Changing a nanobody against a DUF1353 domain-containing protein

The target is a DUF1353 domain-containing protein: MSKFLNTLKTEQDGKWDRTLLAELSLQDDDHGLITVPAGFRTDFASIRFLHNIFLFVLYALLAGYGNYAATVHDWLYTTGPLTRKQADAVLYRGLRAEGIARWRAWLFWAGVRIGGGKRYKINPA

The starting nanobody, numbered sequentially along its chain, is: DVQLVESGGGLVQPGGSLRLSCAYSGSLGDFYVLDWYRQAPGKERELVAGIGYDKDDGADSTNYADSVKGRFTISRDSAKNTVYLQMNSLKPEDTAVYYCNAKVQRQDTVYDYWGQGTQVTVSS

Predicted starting complex, target first:
Amino acid sequence: MSKFLNTLKTEQDGKWDRTLLAELSLQDDDHGLITVPAGFRTDFASIRFLHNIFLFVLYALLAGYGNYAATVHDWLYTTGPLTRKQADAVLYRGLRAEGIARWRAWLFWAGVRIGGGKRYKINPA
Amino acid sequence: DVQLVESGGGLVQPGGSLRLSCAYSGSLGDFYVLDWYRQAPGKERELVAGIGYDKDDGADSTNYADSVKGRFTISRDSAKNTVYLQMNSLKPEDTAVYYCNAKVQRQDTVYDYWGQGTQVTVSS
Repeated sequence: MSKFLNTLKTEQDGKWDRTLLAELSLQDDDHGLITVPAGFRTDFASIRFLHNIFLFVLYALLAGYGNYAATVHDWLYTTGPLTRKQADAVLYRGLRAEGIARWRAWLFWAGVRIGGGKRYKINPA
Repeated sequence: DVQLVESGGGLVQPGGSLRLSCAYSGSLGDFYVLDWYRQAPGKERELVAGIGYDKDDGADSTNYADSVKGRFTISRDSAKNTVYLQMNSLKPEDTAVYYCNAKVQRQDTVYDYWGQGTQVTVSS
């Protein structure tokens, strides 16, 4: 089972904008250690668009629910070290690792698998 | 657009089985997810099972609620544009209206499509 090795520490610069104060590391079952460096800025863009399908995503991220995996996902989409399919699978496993219920993790995953391509930076539309 | 029609609901005794079908018309694209939800009277709609299909690699991804895992099986027949929910070992608490749901990307927007529902009643 994938596991976060440390806690998410951020400076909030607005409703959605976060800057990492320290690195965030996920030990992923399939891809090993994934480290989001200190200084990375995320606005959860790779996930936030899902509010169009189900509103709970918006409230979850604002409440800090699922934002570990969302930060990693945004990093993977921005830097592109994995395929989008692989990054989306990491999202699922990361959400499960931070205690998100399977049905919610499934819906996050389904949403980005279907609609995440516009947000993937390596080959953006 | 996408139209979803559920069928296969009915009245069954505890321990019995039913197979629900969700027939869809229209294109779901190269990757799609169909989910079964259920809603019992006075309760919120809950996800029961889901299947994702990636046409490019022929792979299925599945998910089940803990309350149905081991008893329900979701499957697909893409040649017939149909997703199935095989429900075994039915219990009175499985009584609900069951809805089929598809999430489909159209251009830059993901749309959510629902069927009309089919009633499943498990008599005690």

All structures and effects on binding here come from computation and have not been tested by experiment.

Step 1. We begin with V33L+Q105F, which is predicted to be very harmful. The binder's Val33, in CDR1, rests against Trp106, Ala110 and Ile114 on a target helix, while Gln105, in CDR3, only grazes the target's Ile114 and Gly115. The variant cannot be placed reliably, so we have no new contacts to read. Either larger side chain might crowd the helix. The starting design remains the parent sequence.

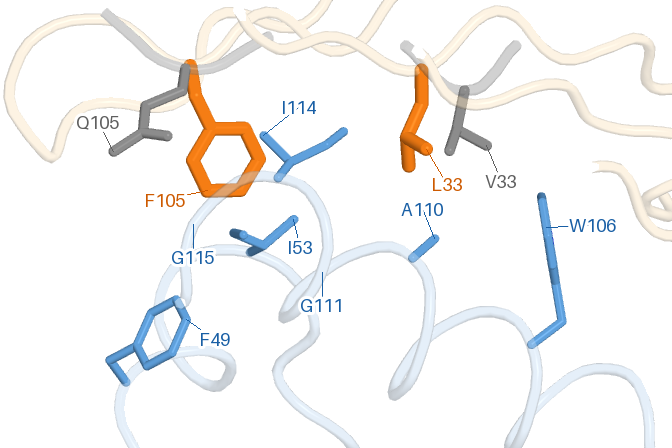
V33L+Q105F is shown near target Trp106, Ala110 and Ile114, with old side chains gray, new ones orange and target residues blue. Each close-up shows one of several predicted models, with close polar atoms joined by dashes; some don't hold up in repeat predictions, and the text doesn't count them.

Step 2. D54R+V110A is predicted to be strongly harmful and leaves the binding mode uncertain. The binder's Asp54, in CDR2, forms salt bridges with the target's Lys85 and Arg113, so arginine would put a positive charge among positive neighbors. In CDR3, alanine offers less surface than Val110 to the target's Ile53 and Ile114. Either could explain the loss.

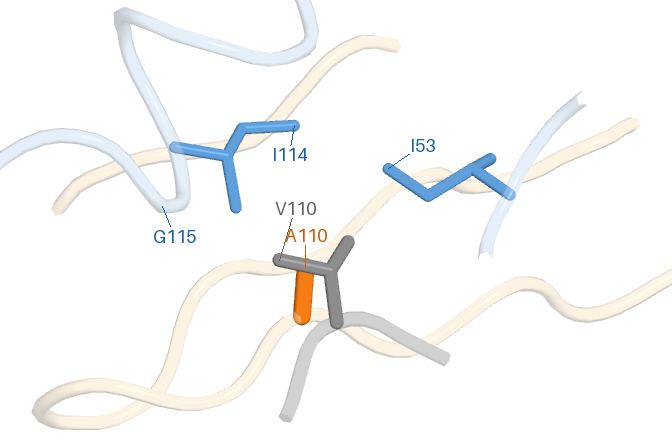
V110A is laid onto the parent's pose beside target Ile53, Ile114 and Gly115.

Step 3. For V33Y+D35L, the prediction is severe harm, with no dependable model of the complex. Tyrosine may be too large for the space the binder's Val33 fills. Nearby in CDR1, Asp35 makes a hydrogen bond to the target's Trp106, which a leucine side chain cannot supply.

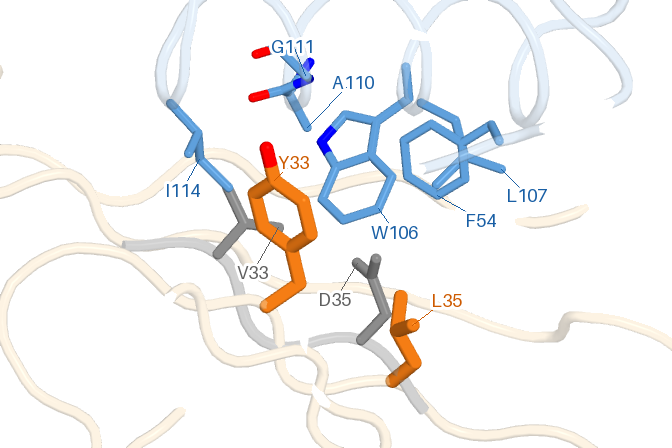
V33Y+D35L is shown with target Trp106, Leu107, Ala110 and Ile114.

Step 4. Next comes F31M+K103L+Q105F, predicted to be very harmful. In the parent, the CDR1 ring of Phe31 lies against the target's Trp109, Arg113 and Ile114, and Lys103 of CDR3 leans on the target's Ile53 and Phe54. The new side chains are all hydrophobic, yet no reliable arrangement emerges, which suggests that shape matters as well as hydrophobicity.

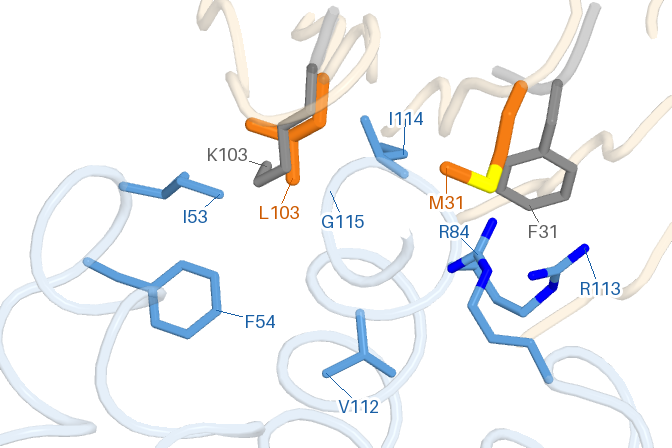
F31M+K103L is overlaid on the parent's pose near target Ile53, Phe54, Arg113 and Ile114.

Step 5. V33T+Q105Y is predicted to do great harm, and its position on the target is unresolved. Threonine is about the size of the binder's Val33 but brings a hydroxyl into a largely nonpolar site. Tyrosine adds a ring at position 105, beside the target's Ile114 and Gly115. We cannot separate the two effects.

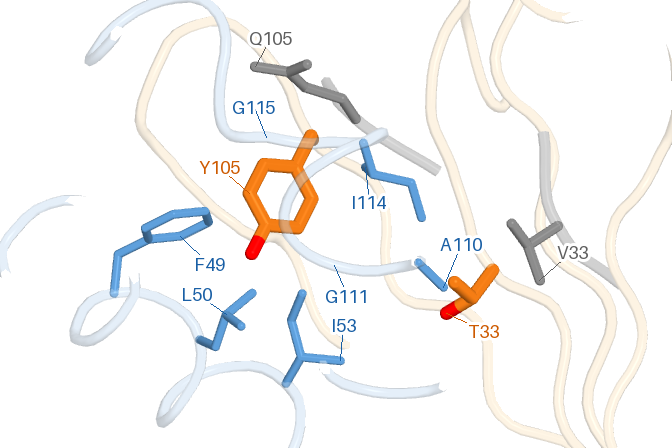
V33T+Q105Y appears with target Ile53, Ala110, Ile114 and Gly115.

Step 6. K103P+Q105E is predicted to be helpful. Where the binder's Lys103 met the target's Ile53 and Phe54, Pro103 sits against Ile114. Glu105 keeps glutamine's light touch on the target's Ile114 and Gly115. Proline may steady CDR3, and the pair makes the binder more negative opposite a target face rich in basic residues. Neither substitution can be credited alone, and both enter the parent sequence.

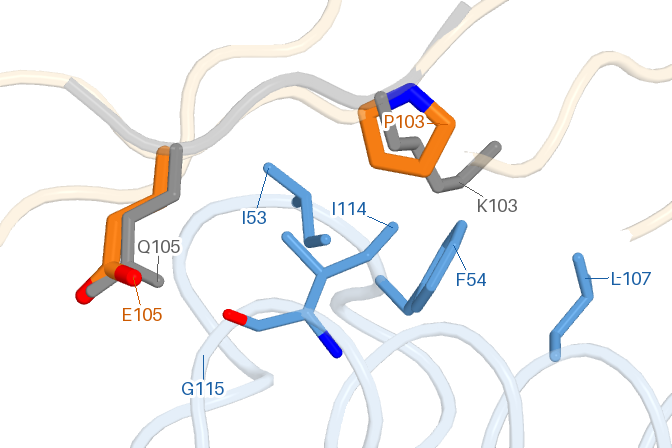
K103P+Q105E is shown among target Ile53, Phe54, Ile114 and Gly115.

Step 7. With F31L+G52R+E105L, we get a very harmful prediction and no trustworthy complex. The binder loses the Phe31 ring and its newly acquired negative charge. Its Gly52, in CDR2, just brushes the target's Trp106, and arginine there would add bulk and positive charge close to the helix.

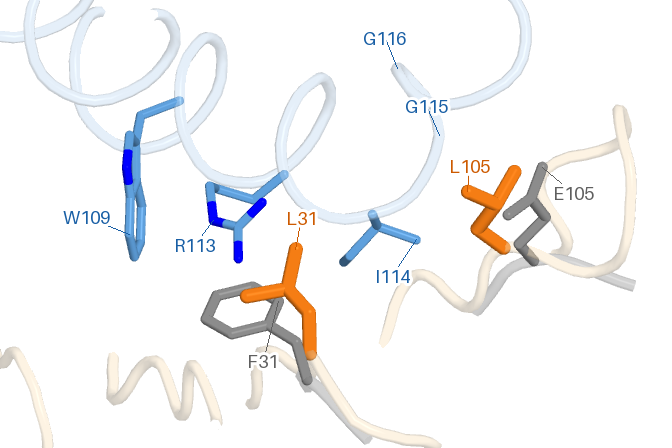
F31L+E105L is placed on the parent's pose by target Trp109, Arg113, Ile114 and Gly115.

Step 8. F31M+E105F is predicted to be highly harmful, leaving the binder without a settled placement. Flexible methionine may be a poor substitute for a flat ring against the target's Trp109 and Arg113. But phenylalanine at binder position 105 also appears in steps 1 and 4, so it is just as much a suspect.

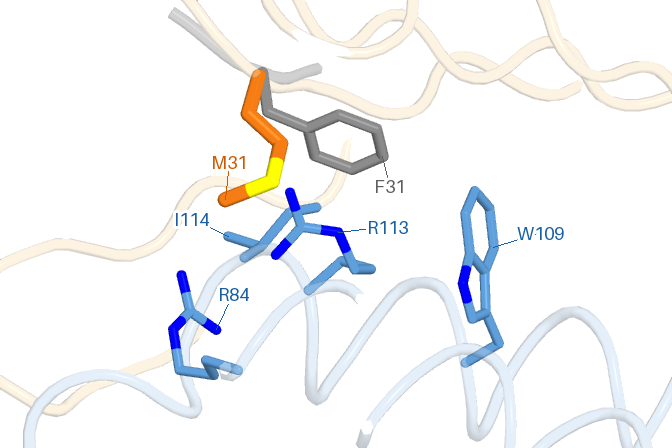
F31M is overlaid on the parent's pose next to target Trp109, Arg113 and Ile114.

Step 9. The prediction for D108G+Y111N+D112S, all in CDR3, is a helpful one. The binder's Asp108 had a salt bridge with the target's Lys118; Gly108 gives that up and only skims the target's Arg119. Asn111 stays at the fringe of the target's Ile53, as tyrosine did, and Ser112 keeps aspartate's contact with that residue. These contacts do not explain the gain, though glycine may ease a turn in the loop, and neutral serine may suit a nonpolar neighbor. All three join the parent sequence.

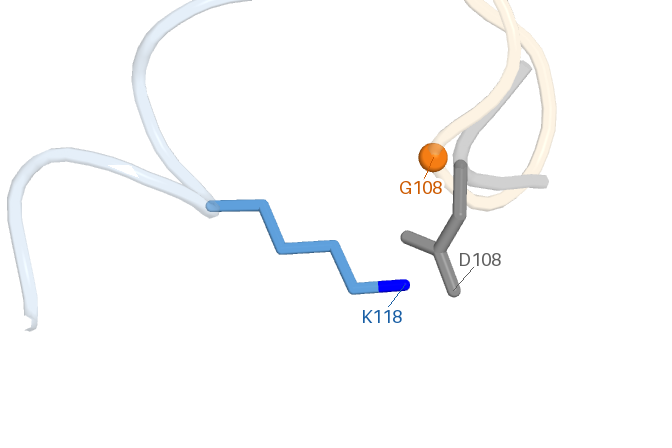
D108G is shown with target Lys118.

Step 10. G52N+V110A is predicted to be very harmful, and the model cannot position it with confidence. As in step 2, alanine trims the binder side chain that reaches the target's Ile53 and Ile114. Asparagine, meanwhile, adds a polar group near the target's Trp106 and restricts a backbone that glycine leaves free.

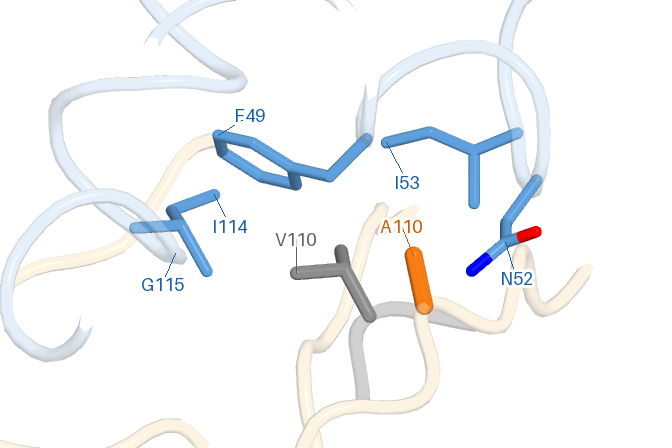
V110A is laid onto the parent's pose near target Phe49, Ile53 and Ile114.

Step 11. D35L+P103I+V110E is predicted to be strongly harmful. The binder's Leu35 trades the hydrogen bond to the target's Trp106 for nonpolar contact with Phe54, Trp106 and Leu107. Ile103 reaches the target's Ile53 and Phe54 as well as Ile114. Glu110 leaves the target's Ile114, lies against Phe49, Ile53 and Gly115, and forms a salt bridge with Arg119, while the framework's Asn63 gains the target's Trp103. However, the binder's Phe31 loses the target's Trp109, and its Ser61 loses Trp106. The new contacts apparently do not make up for a disturbed hold on the helix.

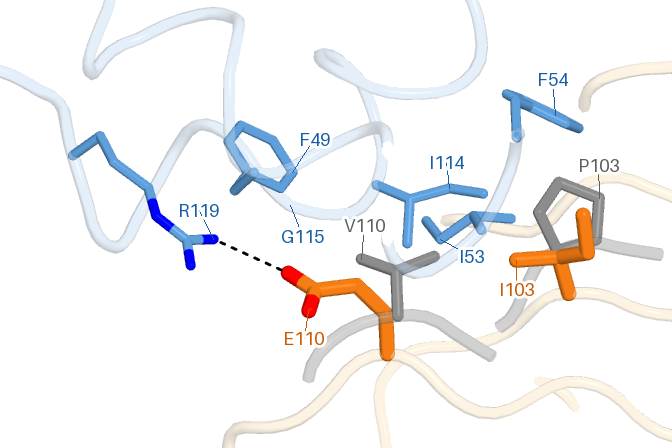
P103I+V110E is shown with target Phe49, Ile53, Phe54, Ile114 and Arg119.

Step 12. Severe harm is predicted for D57W+P103I, which yields no reliable complex. Tryptophan cannot keep the salt bridge between Asp57 of CDR2 and the target's Lys85. Isoleucine also removes the backbone constraint of the binder's Pro103, and either loss could matter.

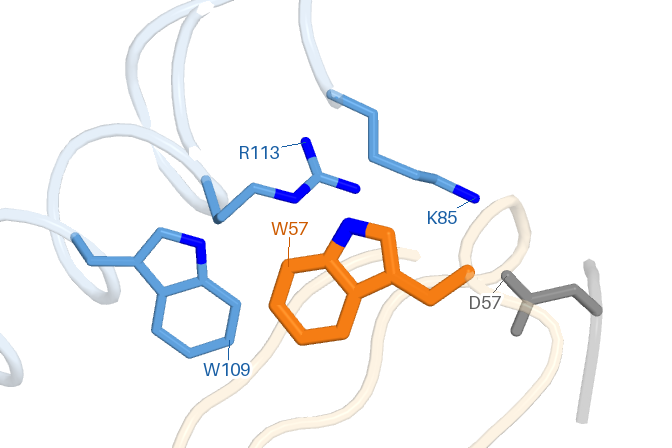
D57W is overlaid on the parent's pose beside target Lys85, Trp109 and Arg113.

Step 13. G50T+T109R+V110T is predicted to be very harmful, with an uncertain binding mode. The binder's Gly50, in CDR2, lies at the edge of the target's Trp106, where a side chain may not fit. In CDR3, arginine adds positive charge where Thr109 grazes the target's Asn52, and threonine makes position 110 more polar beside the target's isoleucines.

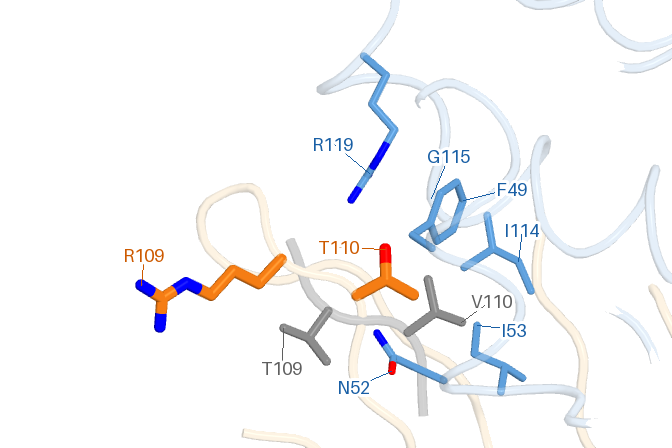
T109R+V110T appears with target Asn52, Ile53, Ile114 and Arg119.

Step 14. For D35N+G50L, the predicted effect is highly harmful, and no firm placement results. Both binder positions border the target's Trp106. Asparagine can still form hydrogen bonds, though without aspartate's charge, and leucine may take up room the tryptophan needs.

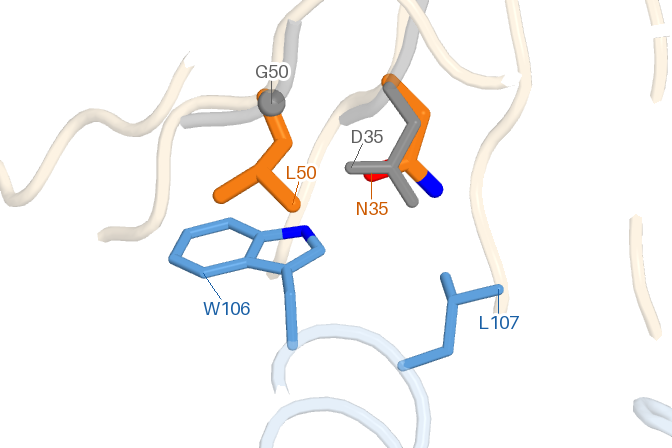
D35N+G50L is set on the parent's pose next to target Trp106 and Leu107.

Step 15. V33A+G52M+N111S is predicted to do great harm. The binder's Ala33 keeps only Ile114 of valine's target partners, while Met52 spreads over the target's Trp109, Ala110, Arg113 and Ile114. Ser111 stays marginal to the target's Ile53. The binder's Glu105 moves onto the target's Ile114 and Gly115, and Val110 onto Gly115. In exchange, Phe31 loses the target's Trp109, Asp54 its salt bridge to Arg113, and Pro103 its contact with Ile114. Methionine may be displacing the binder residues that already serve this helix.

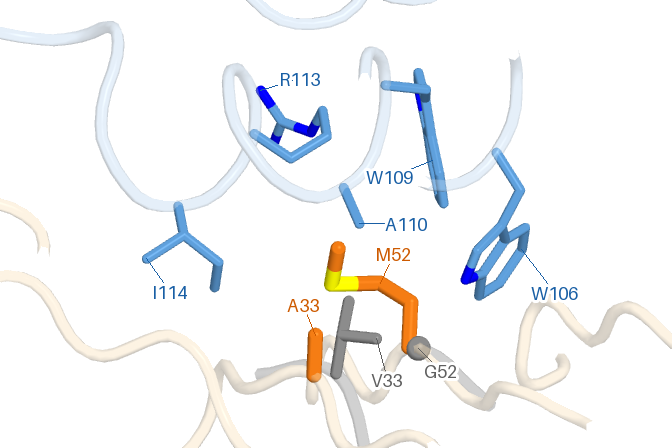
V33A+G52M is shown against target Trp106, Trp109, Ala110, Arg113 and Ile114.

Step 16. F31G+G52F is predicted to be very harmful. In effect, the ring moves from CDR1 to CDR2: Phe52 meets the target's Trp106, Trp109 and Arg113, while Gly31 hardly reaches Ile114. The binder's Pro103 shifts from the target's Ile114 to Ile53, Val110 also loses Ile114, and Asp54 loses its salt bridge to Lys85. The relocated ring seems unable to support the same arrangement.

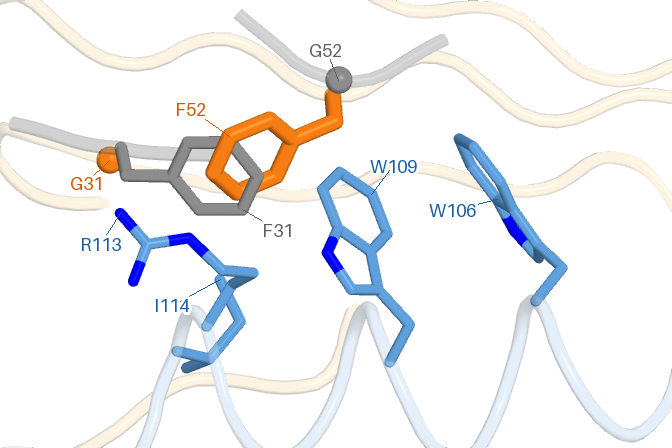
F31G+G52F is shown with target Trp106, Trp109, Arg113 and Ile114.

Step 17. G50H+E105Y+T109S is predicted to be strongly harmful, and its complex remains unresolved. Serine is a modest change near the target's Asn52. The likelier causes are histidine crowding the target's Trp106 and another ring at binder position 105, though neither is tested alone.

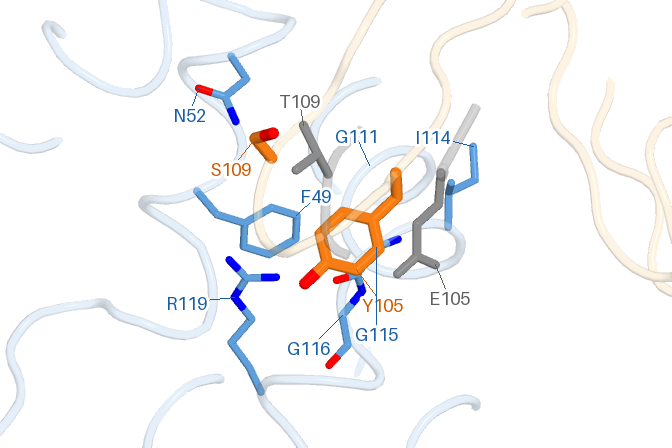
E105Y+T109S is overlaid on the parent's pose near target Asn52, Ile114, Gly115 and Arg119.

The best design is the parent sequence from step 9, carrying K103P+Q105E+D108G+Y111N+D112S. It has a confidently modeled interface and a large predicted improvement over the start.

Its sequence is: DVQLVESGGGLVQPGGSLRLSCAYSGSLGDFYVLDWYRQAPGKERELVAGIGYDKDDGADSTNYADSVKGRFTISRDSAKNTVYLQMNSLKPEDTAVYYCNAPVERQGTVNSYWGQGTQVTVSS

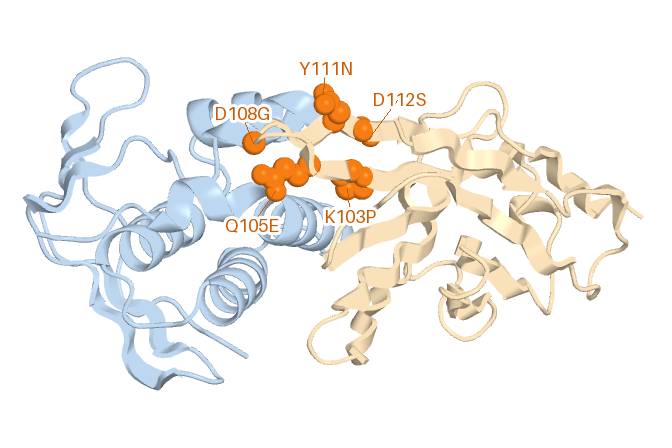
The whole final complex has the target in pale blue, the binder in pale orange and the side chains changed from the start as orange spheres.

So what does this target want? The predictions favor a close fit to its helix from Trp106 to Ile114, supplied by the binder's aromatic Phe31, compact nonpolar Val33 and hydrogen-bonding Asp35, with glycines at 50 and 52. They favor acidic side chains at binder positions 54 and 57, facing the target's basic patch of Lys85 and Arg113. The framework contributes too, although it goes unvaried here: Leu47 meets the target's Trp103 and Leu107, Ser61 and Asn63 lie against Trp106, and Tyr64 and Asp66 engage Arg102 through a backbone hydrogen bond and a salt bridge.

In CDR3, the predictions favor keeping Val110 against the target's Ile53 and Ile114, with Pro103 and Glu105 taken together, and likewise Gly108, Asn111 and Ser112. They disfavor large hydrophobic residues at binder position 105, any of the side chains tried at 50 and 52, and new contacts gained at the expense of those on the helix. Since every substitution comes with others, these preferences are inferences from combinations.